Student: How can an antibody grip a site that mixes exposed, greasy helix side chains with a loop rich in charges and backbone groups? The target comes from the Trichinella retrovirus-related Pol polyprotein from transposon TNT 1-94.

Target: MDFKLQVDKLESASNWSRWKRQIQLVLRHHAVLEVATGKKVAPMAPPAGSNAENLKKHEEALKAFEKEDTLAQLILVSSMNDANVELTATSKSSAEIWQKLTAMSY

Starting Fv: VH: QVQLVQSGAEVKKPGASVKVSCKAFGYRILSDQIHWVRQAPGQGLEWVGWIFPGRGLINYAQKFQGRVTMTRDTSISTAYMELSRLRSDDTAVYYCARRGILNIESQIWGQGTMVTVSS VL: DIQMTQSPSSVSASVGDRVTIACRASESIFYNLNWYQQRPGKAPQLLIYAADDLKSGVPSRFSGSGSGTDFTLTINSLQPEDFATYYCQQSDFFPSTFGGGTKLEIK

Co-folded model of the target and the binder:
Amino acid sequence: MDFKLQVDKLESASNWSRWKRQIQLVLRHHAVLEVATGKKVAPMAPPAGSNAENLKKHEEALKAFEKEDTLAQLILVSSMNDANVELTATSKSSAEIWQKLTAMSY
Amino acid sequence: QVQLVQSGAEVKKPGASVKVSCKAFGYRILSDQIHWVRQAPGQGLEWVGWIFPGRGLINYAQKFQGRVTMTRDTSISTAYMELSRLRSDDTAVYYCARRGILNIESQIWGQGTMVTVSS
Amino acid sequence: DIQMTQSPSSVSASVGDRVTIACRASESIFYNLNWYQQRPGKAPQLLIYAADDLKSGVPSRFSGSGSGTDFTLTINSLQPEDFATYYCQQSDFFPSTFGGGTKLEIK
Repeated sequence: MDFKLQVDKLESASNWSRWKRQIQLVLRHHAVLEVATGKKVAPMAPPAGSNAENLKKHEEALKAFEKEDTLAQLILVSSMNDANVELTATSKSSAEIWQKLTAMSY
Repeated sequence: QVQLVQSGAEVKKPGASVKVSCKAFGYRILSDQIHWVRQAPGQGLEWVGWIFPGRGLINYAQKFQGRVTMTRDTSISTAYMELSRLRSDDTAVYYCARRGILNIESQIWGQGTMVTVSS
Repeated sequence: DIQMTQSPSSVSASVGDRVTIACRASESIFYNLNWYQQRPGKAPQLLIYAADDLKSGVPSRFSGSGSGTDFTLTINSLQPEDFATYYCQQSDFFPSTFGGGTKLEIK
């Protein structure tokens, strides 16, 4: 069923490719890979004047997305060394963390 | 050599607040969760919540929502739990525990902080 | 909330005995069950995680089993240092919850 993958912490460009492969497996196992990579984004606000049912559905979808993003952030940051945690400290979402790490000269 | 050291015992009156500290030695509190668990005298363990100090992310048990605040100061490797509007049934030993996200086996517990709430 | 029910609440046993402690979850928690040992006046210490994985350094006389809702901690050949209270915990479903504890006393 579930597997236990040991992920060495991201240090630098020297272990980026291995780290990325391993962390993508963990993110996929937890069903948050698309949130972490930015392929799944926060649900759009409903049109102005939407009825109460549609507003409630939006709130529920937003909460589900935020829960997924929180889990993705926990997974990503727990697998990074202190320097990388500090480097990404201003990112506000898992996708921003991912983009910042990807944009570094690896 | 890695340990968590908690602040000393507190005696408080009902309605007051208490803030318990949890200082890490031997590592920085950046990439692991800090959980808070309490135990009333002669009773079992009750989970209060966690903070992830590297991101400032928090999660509180519903029972404590609105009364508990978990914070941290990563520059001194310290997590805090503050509980407000204290009642006598908040009398307990409060533990902090470091826990890895992907490595549940990696756990370090503080020694506990007795908080006594009495009139 | 997922309720964790431990039984028995206490047990008396002799050195060398086999002791079994049960923990039942009110909903399936799959294999996401931890066992803790707490000696008097001390913080809890992790024994077993993921239902049946021993923490490094825990003696092999301890074993865990189960999945879904029904879990068991077994101590084979009880030793004097095994006096303690034992707690199960599920930690993967909000909020994390503990069982009520099982106090193990040596007769």

Tutor: It must cover the grease while satisfying the polar groups. All structures and outcomes here are model predictions, untested by experiment. Numbering runs sequentially along each chain; antibody residues are marked heavy or light, and the rest are the target's.

Student: Tighter or looser binding after heavy Arg28→Lys + heavy Ile101→Leu + light Tyr31→Asn?

Tutor: Looser, by prediction. The original residues pair with Glu86, cover Leu74 and Ser78, and touch Met1, respectively. The variant cannot be placed reliably, and no single mutation can be blamed.

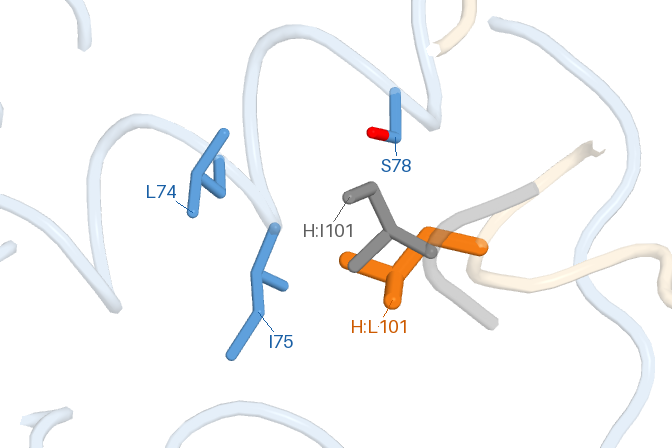
Heavy Ile101→Leu near Leu74, Ile75 and Ser78, with the old side chain gray, the new orange and target residues blue. Only one of the repeated predictions is pictured each time, with dashes for its possible hydrogen bonds; the text goes by what most predictions agree on, which may be fewer bonds.

Student: Would heavy Ile29→Phe be preferred over the baseline?

Tutor: No, the baseline should bind far better. Heavy Ile29 makes no lasting target contact, yet the binding mode becomes uncertain. Perhaps the ring distorts CDR-H1.

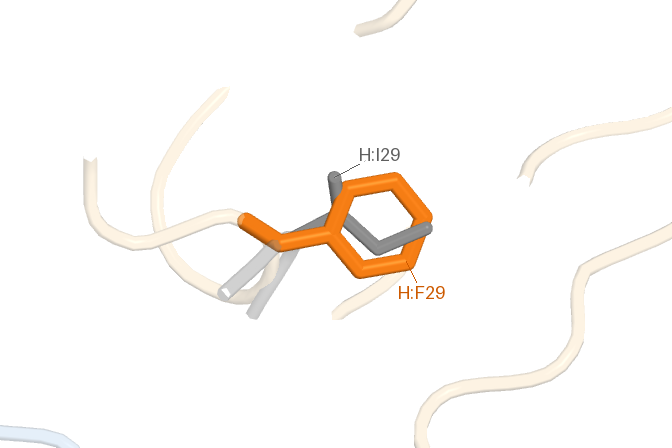
Heavy Ile29→Phe, with no target residue close enough to draw.

Student: Is heavy Arg28→Asn + heavy Trp50→Arg + light Tyr31→Val beneficial?

Tutor: No, it is predicted to be very detrimental, with no dependable complex. Replacing the ring against Leu74 with a charge may hurt, but the partners of Glu86 and Met1 change too.

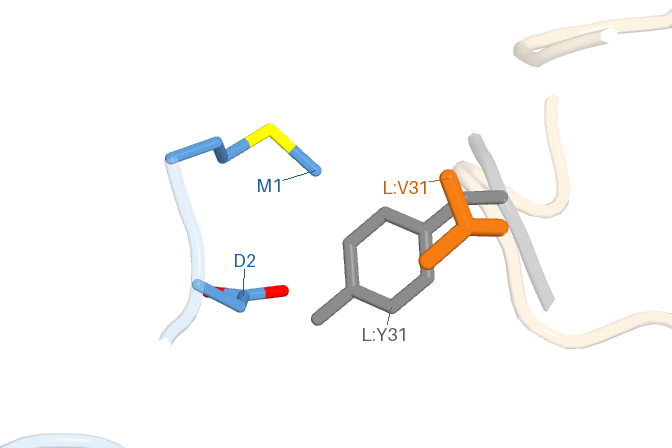
Light Tyr31→Val, overlaid on the earlier pose, near Met1 and Asp2.

Student: Might heavy Arg55→Leu + light Phe30→Trp + light Tyr31→Asp bind more poorly?

Tutor: No; predicted binding is similar, so the baseline stays. Leucine still touches Gln73 and Val77 but loses arginine's hydrogen bonds to Gln73 and the Thr88 and Ser91 backbone. Both light positions release Met1. New backbone bonds from heavy Leu102 to Leu5 and heavy Ile104 to Phe3 may compensate.

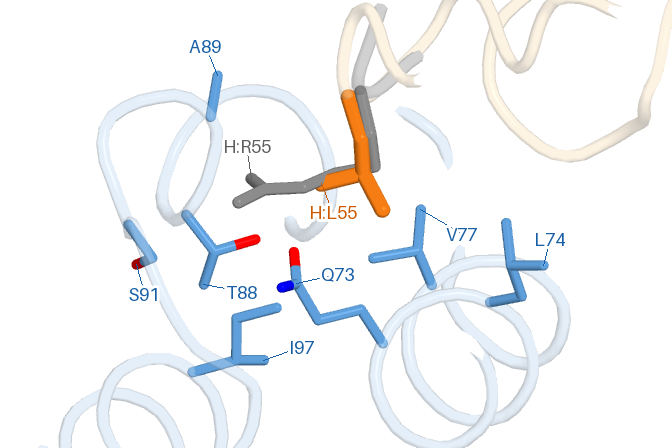
Heavy Arg55→Leu among Gln73, Val77, Thr88 and Ser91.

Student: Tighter or looser after heavy Ile101→Val?

Tutor: Tighter in the model, and it becomes the baseline. Both residues rest on Leu74 and Ser78, so the contacts don't explain it. Possibly the smaller branched side chain fits more easily.

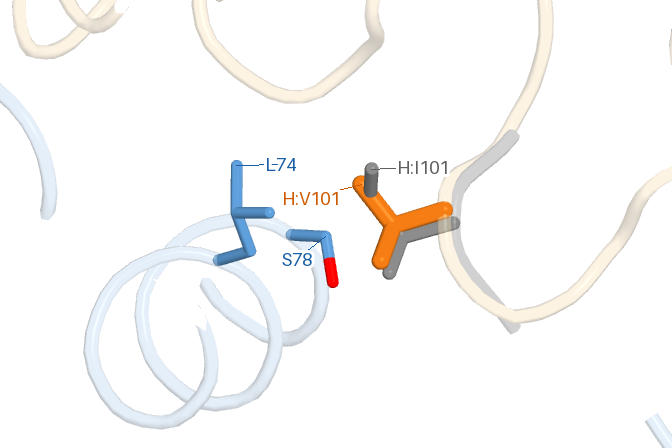
Heavy Ile101→Val beside Leu74 and Ser78.

Student: Would heavy Ile29→Leu + heavy Arg55→Asn + heavy Leu57→Tyr + heavy Gln107→Asn be preferred?

Tutor: No, predictions strongly favor the baseline. No clear binding mode emerges. Asparagine is probably too short for heavy Arg55's hydrogen bonds, though this step isolates nothing.

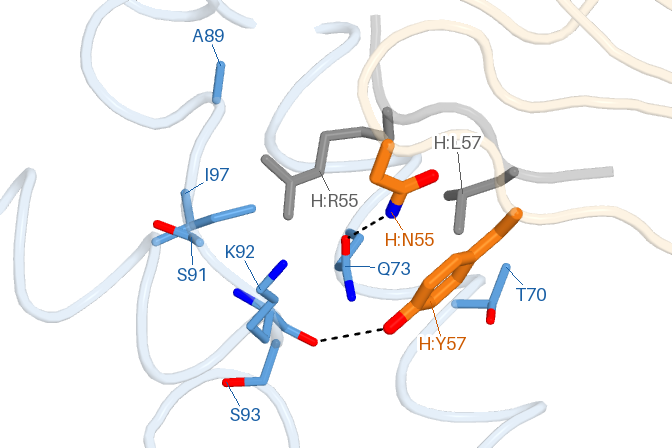
Heavy Arg55→Asn + heavy Leu57→Tyr near Thr70, Gln73 and Ser91.

Student: Can heavy Gln33→Tyr + light Tyr31→Lys + light Asp53→Asn be regarded as beneficial?

Tutor: Yes, the predicted gain is large, and all three carry forward. Tyrosine lies against Leu74, which glutamine only grazes, and a ring suits that nonpolar patch. Heavy Leu102 gains a backbone bond to Leu5 and contact with Leu5 and Ile75. Light Lys31 makes no stable contact, and light Asn53 gives up the Lys4 salt bridge. The credit belongs to the set.

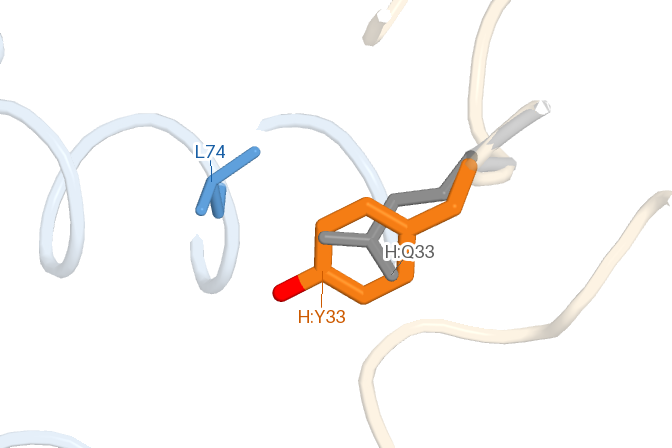
Heavy Gln33→Tyr beside Leu74.

Student: Might heavy Tyr33→Gln + heavy Leu57→Phe + heavy Val101→Ile + heavy Ile104→His bind more poorly?

Tutor: Yes, much poorer binding is expected. Phenylalanine reaches Thr70, but glutamine leaves Leu74, histidine leaves Asp2 and Phe3, and the backbone bonds to Phe3 and Leu5 vanish. Both helix and loop seem less well held.

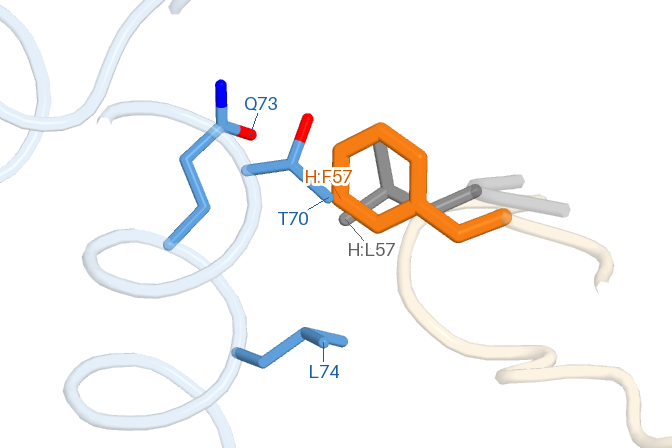
Heavy Leu57→Phe near Thr70, Gln73 and Leu74.

Student: Tighter or looser after heavy Leu57→Tyr alone?

Tutor: Looser, as modelled. Tyrosine touches Thr70 and hydrogen-bonds to Gln73 but abandons Leu74, while heavy Leu102 loses Leu5. The new polar bond apparently cannot repay those losses.

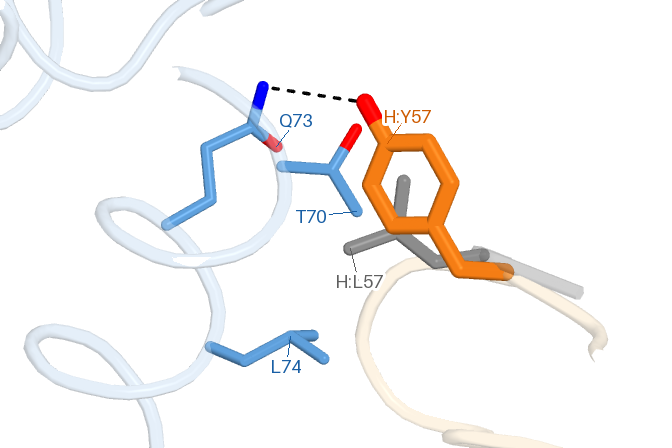
Heavy Leu57→Tyr near Thr70, Gln73 and Leu74.

Student: Would heavy Ser31→Tyr + light Asn34→Arg + light Tyr49→Trp be preferred?

Tutor: No, the baseline is expected to bind far better. These positions sit by Lys9 and Ser78, by Asp2, and against Phe3 and Lys4, respectively. All grow, so crowding is plausible, but there is no reliable structure to check.

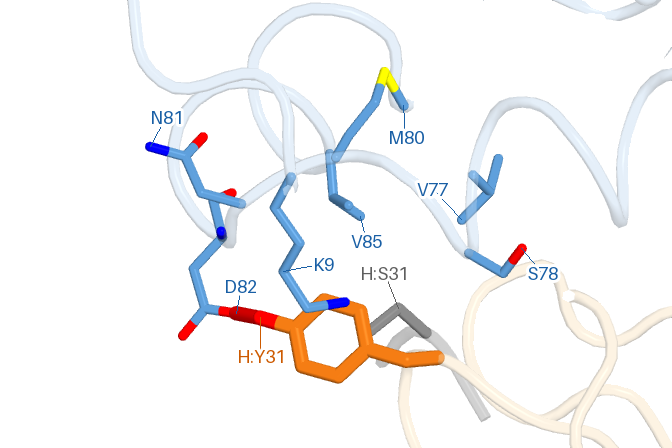
Heavy Ser31→Tyr near Lys9, Val77 and Ser78.

Student: Is heavy Arg99→Phe + heavy Val101→Ile + heavy Asn103→Arg beneficial?

Tutor: No, the computed effect is strongly detrimental. Phenylalanine cannot keep the salt bridge to Asp2, the new arginine drops asparagine's contact with Lys4, and heavy Leu102 releases Leu5. Light Asn53 gains a hydrogen bond to Lys4, apparently too little in return.

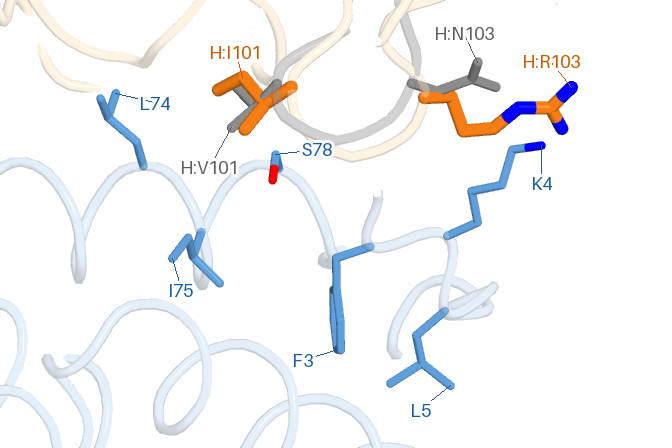
Heavy Val101→Ile + heavy Asn103→Arg near Lys4, Leu5, Leu74 and Ser78.

Student: Might heavy Asp32→Tyr bind more poorly?

Tutor: Yes, poorer binding is expected. Aspartate has no regular target partner, and tyrosine merely brushes Lys9. Yet heavy Leu102 loses Leu5 and heavy Asn103 loses Lys4, suggesting an indirect disturbance of CDR-H3.

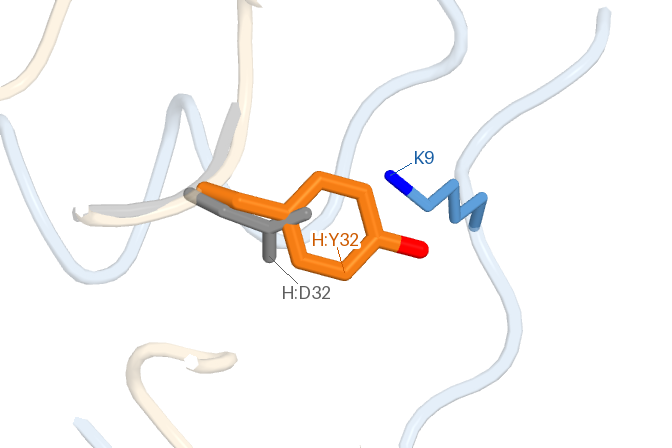
Heavy Asp32→Tyr beside Lys9.

Student: Tighter or looser after heavy Ser31→Thr + heavy Gly54→Ala + light Ala50→Ile + light Phe93→Tyr?

Tutor: Tighter, by prediction, and all four enter the baseline. Threonine keeps the Lys9 hydrogen bond and adds Val77, while isoleucine reaches Phe3. Alanine only skims Val77 and Val85, and tyrosine stays unengaged. Heavy Arg28 switches from Glu86 to Asp82, and light Ser91 bonds to Met1's backbone. Modest nonpolar additions may fill gaps, though none is tested alone.

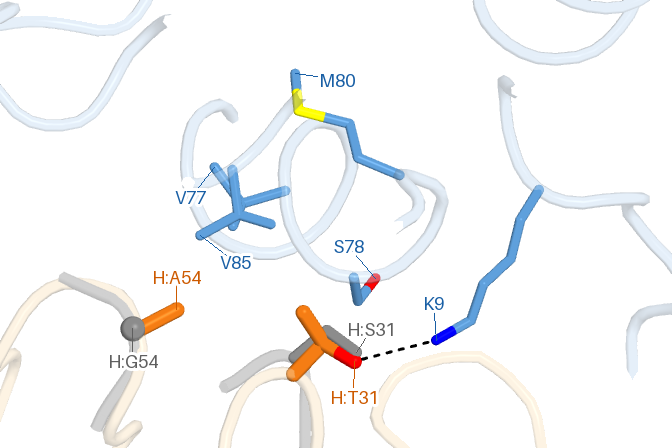
Heavy Ser31→Thr + heavy Gly54→Ala near Lys9, Val77, Ser78 and Val85.

Student: Would heavy Leu30→Ile + heavy Thr31→Gln + heavy Phe52→Met + light Asp92→Glu be preferred?

Tutor: No, modelled binding is far better for the baseline. Heavy Phe52 spans Leu74, Val77 and Ser78, and flexible methionine may replace that flat face badly. With four mutations and no trustworthy placement, that remains a guess.

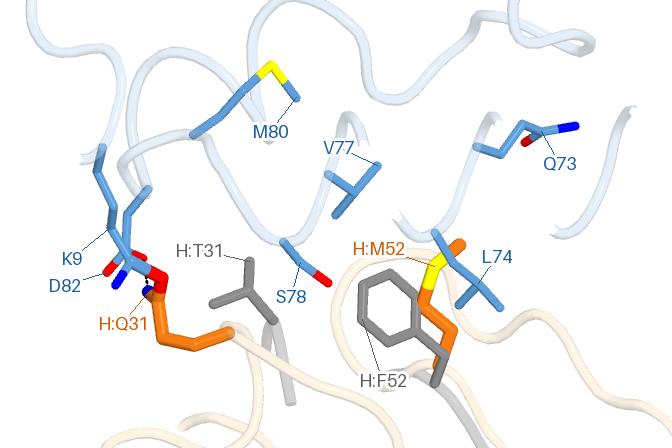
Heavy Thr31→Gln + heavy Phe52→Met near Lys9, Leu74, Val77 and Ser78.

Student: Can heavy Asn103→Pro be regarded as beneficial?

Tutor: No, it is predicted to be highly detrimental, and no convincing complex forms. Asparagine touches Lys4, between the residues that pair with the target's backbone. Proline lacks an amide hydrogen and restricts the chain, which may spoil that pairing.

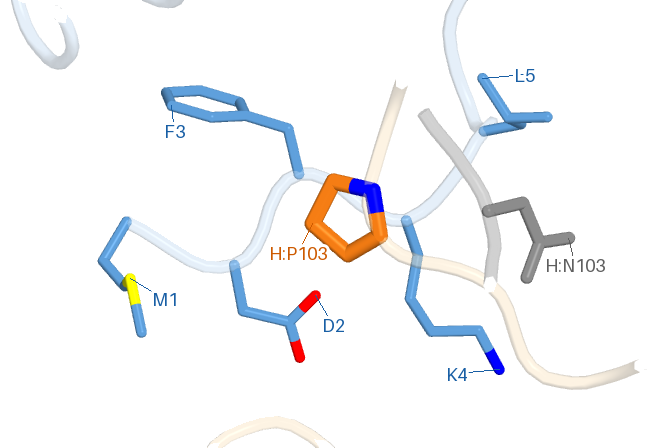
Heavy Asn103→Pro beside the target stretch from Met1 to Leu5.

Student: Might heavy Leu30→Asn + heavy Phe52→Leu + heavy Leu57→Asp bind more poorly?

Tutor: Yes, far poorer binding is expected. The original side chains together cover Leu74, Val77 and Val85. Smaller or polar replacements probably strip that cover, although the variant's placement is uncertain.

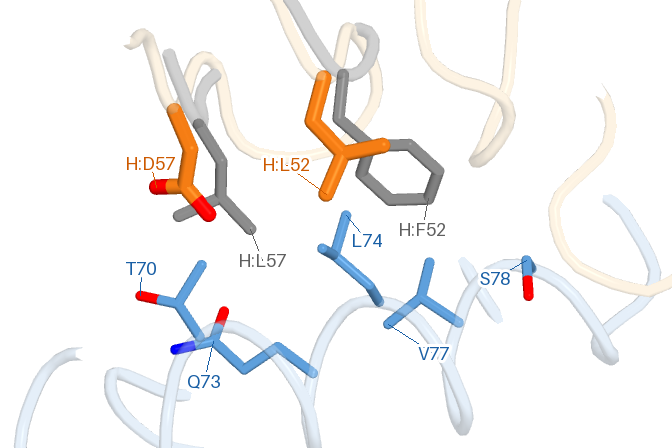
Heavy Phe52→Leu + heavy Leu57→Asp, overlaid on the earlier pose, near Gln73, Leu74 and Val77.

Student: Tighter or looser after heavy Thr31→Gln + heavy Tyr33→Ile + heavy Val101→Asn?

Tutor: Much looser in the model. Glutamine adds hydrogen bonds to Asp82 and Met80's backbone, and asparagine adds one to Ser78. But isoleucine hardly reaches Leu74, heavy Trp50 leaves it, and heavy Phe52 leaves Ser78. Burying polar groups costs their bonds to water, so they may not offset lost packing.

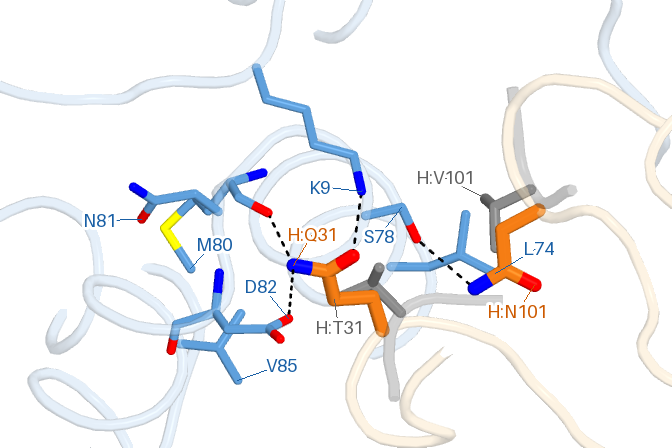
Heavy Thr31→Gln + heavy Val101→Asn near Lys9, Leu74, Ser78 and Asp82.

Student: Which design comes out best?

Tutor: The one carrying heavy Ser31→Thr + heavy Gln33→Tyr + heavy Gly54→Ala + heavy Ile101→Val + light Tyr31→Lys + light Ala50→Ile + light Asp53→Asn + light Phe93→Tyr. It is predicted to bind far better than the start, with a confidently modelled interface.

Sequence: VH: QVQLVQSGAEVKKPGASVKVSCKAFGYRILTDYIHWVRQAPGQGLEWVGWIFPARGLINYAQKFQGRVTMTRDTSISTAYMELSRLRSDDTAVYYCARRGVLNIESQIWGQGTMVTVSS VL: DIQMTQSPSSVSASVGDRVTIACRASESIFKNLNWYQQRPGKAPQLLIYIADNLKSGVPSRFSGSGSGTDFTLTINSLQPEDFATYYCQQSDYFPSTFGGGTKLEIK

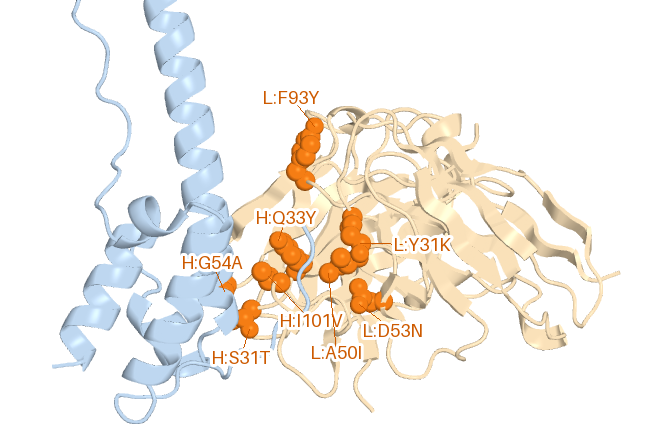
The whole final complex, target pale blue and binder pale orange, with side chains that differ from the start as orange spheres.

Student: So what does this target want?

Tutor: The predictions favor nonpolar cover around Leu74, Val77 and Ser78: rings at heavy 33, 50 and 52, leucine at heavy 57 and compact valine at heavy 101. At the rim, heavy Thr31 bonds to Lys9 and heavy Arg28 pairs with Asp82, while heavy Arg55's hydrogen bonds appear negotiable.

They also favor holding the target's N-terminal loop, with heavy Leu102 and heavy Ile104 bonding backbone to backbone with Leu5 and Phe3, heavy Arg99 countering Asp2, and light Ile50 against Phe3. They disfavor proline at heavy 103, phenylalanine at heavy 29, tyrosine at heavy 32 or 57, and trading cover on Leu74 for extra hydrogen bonds.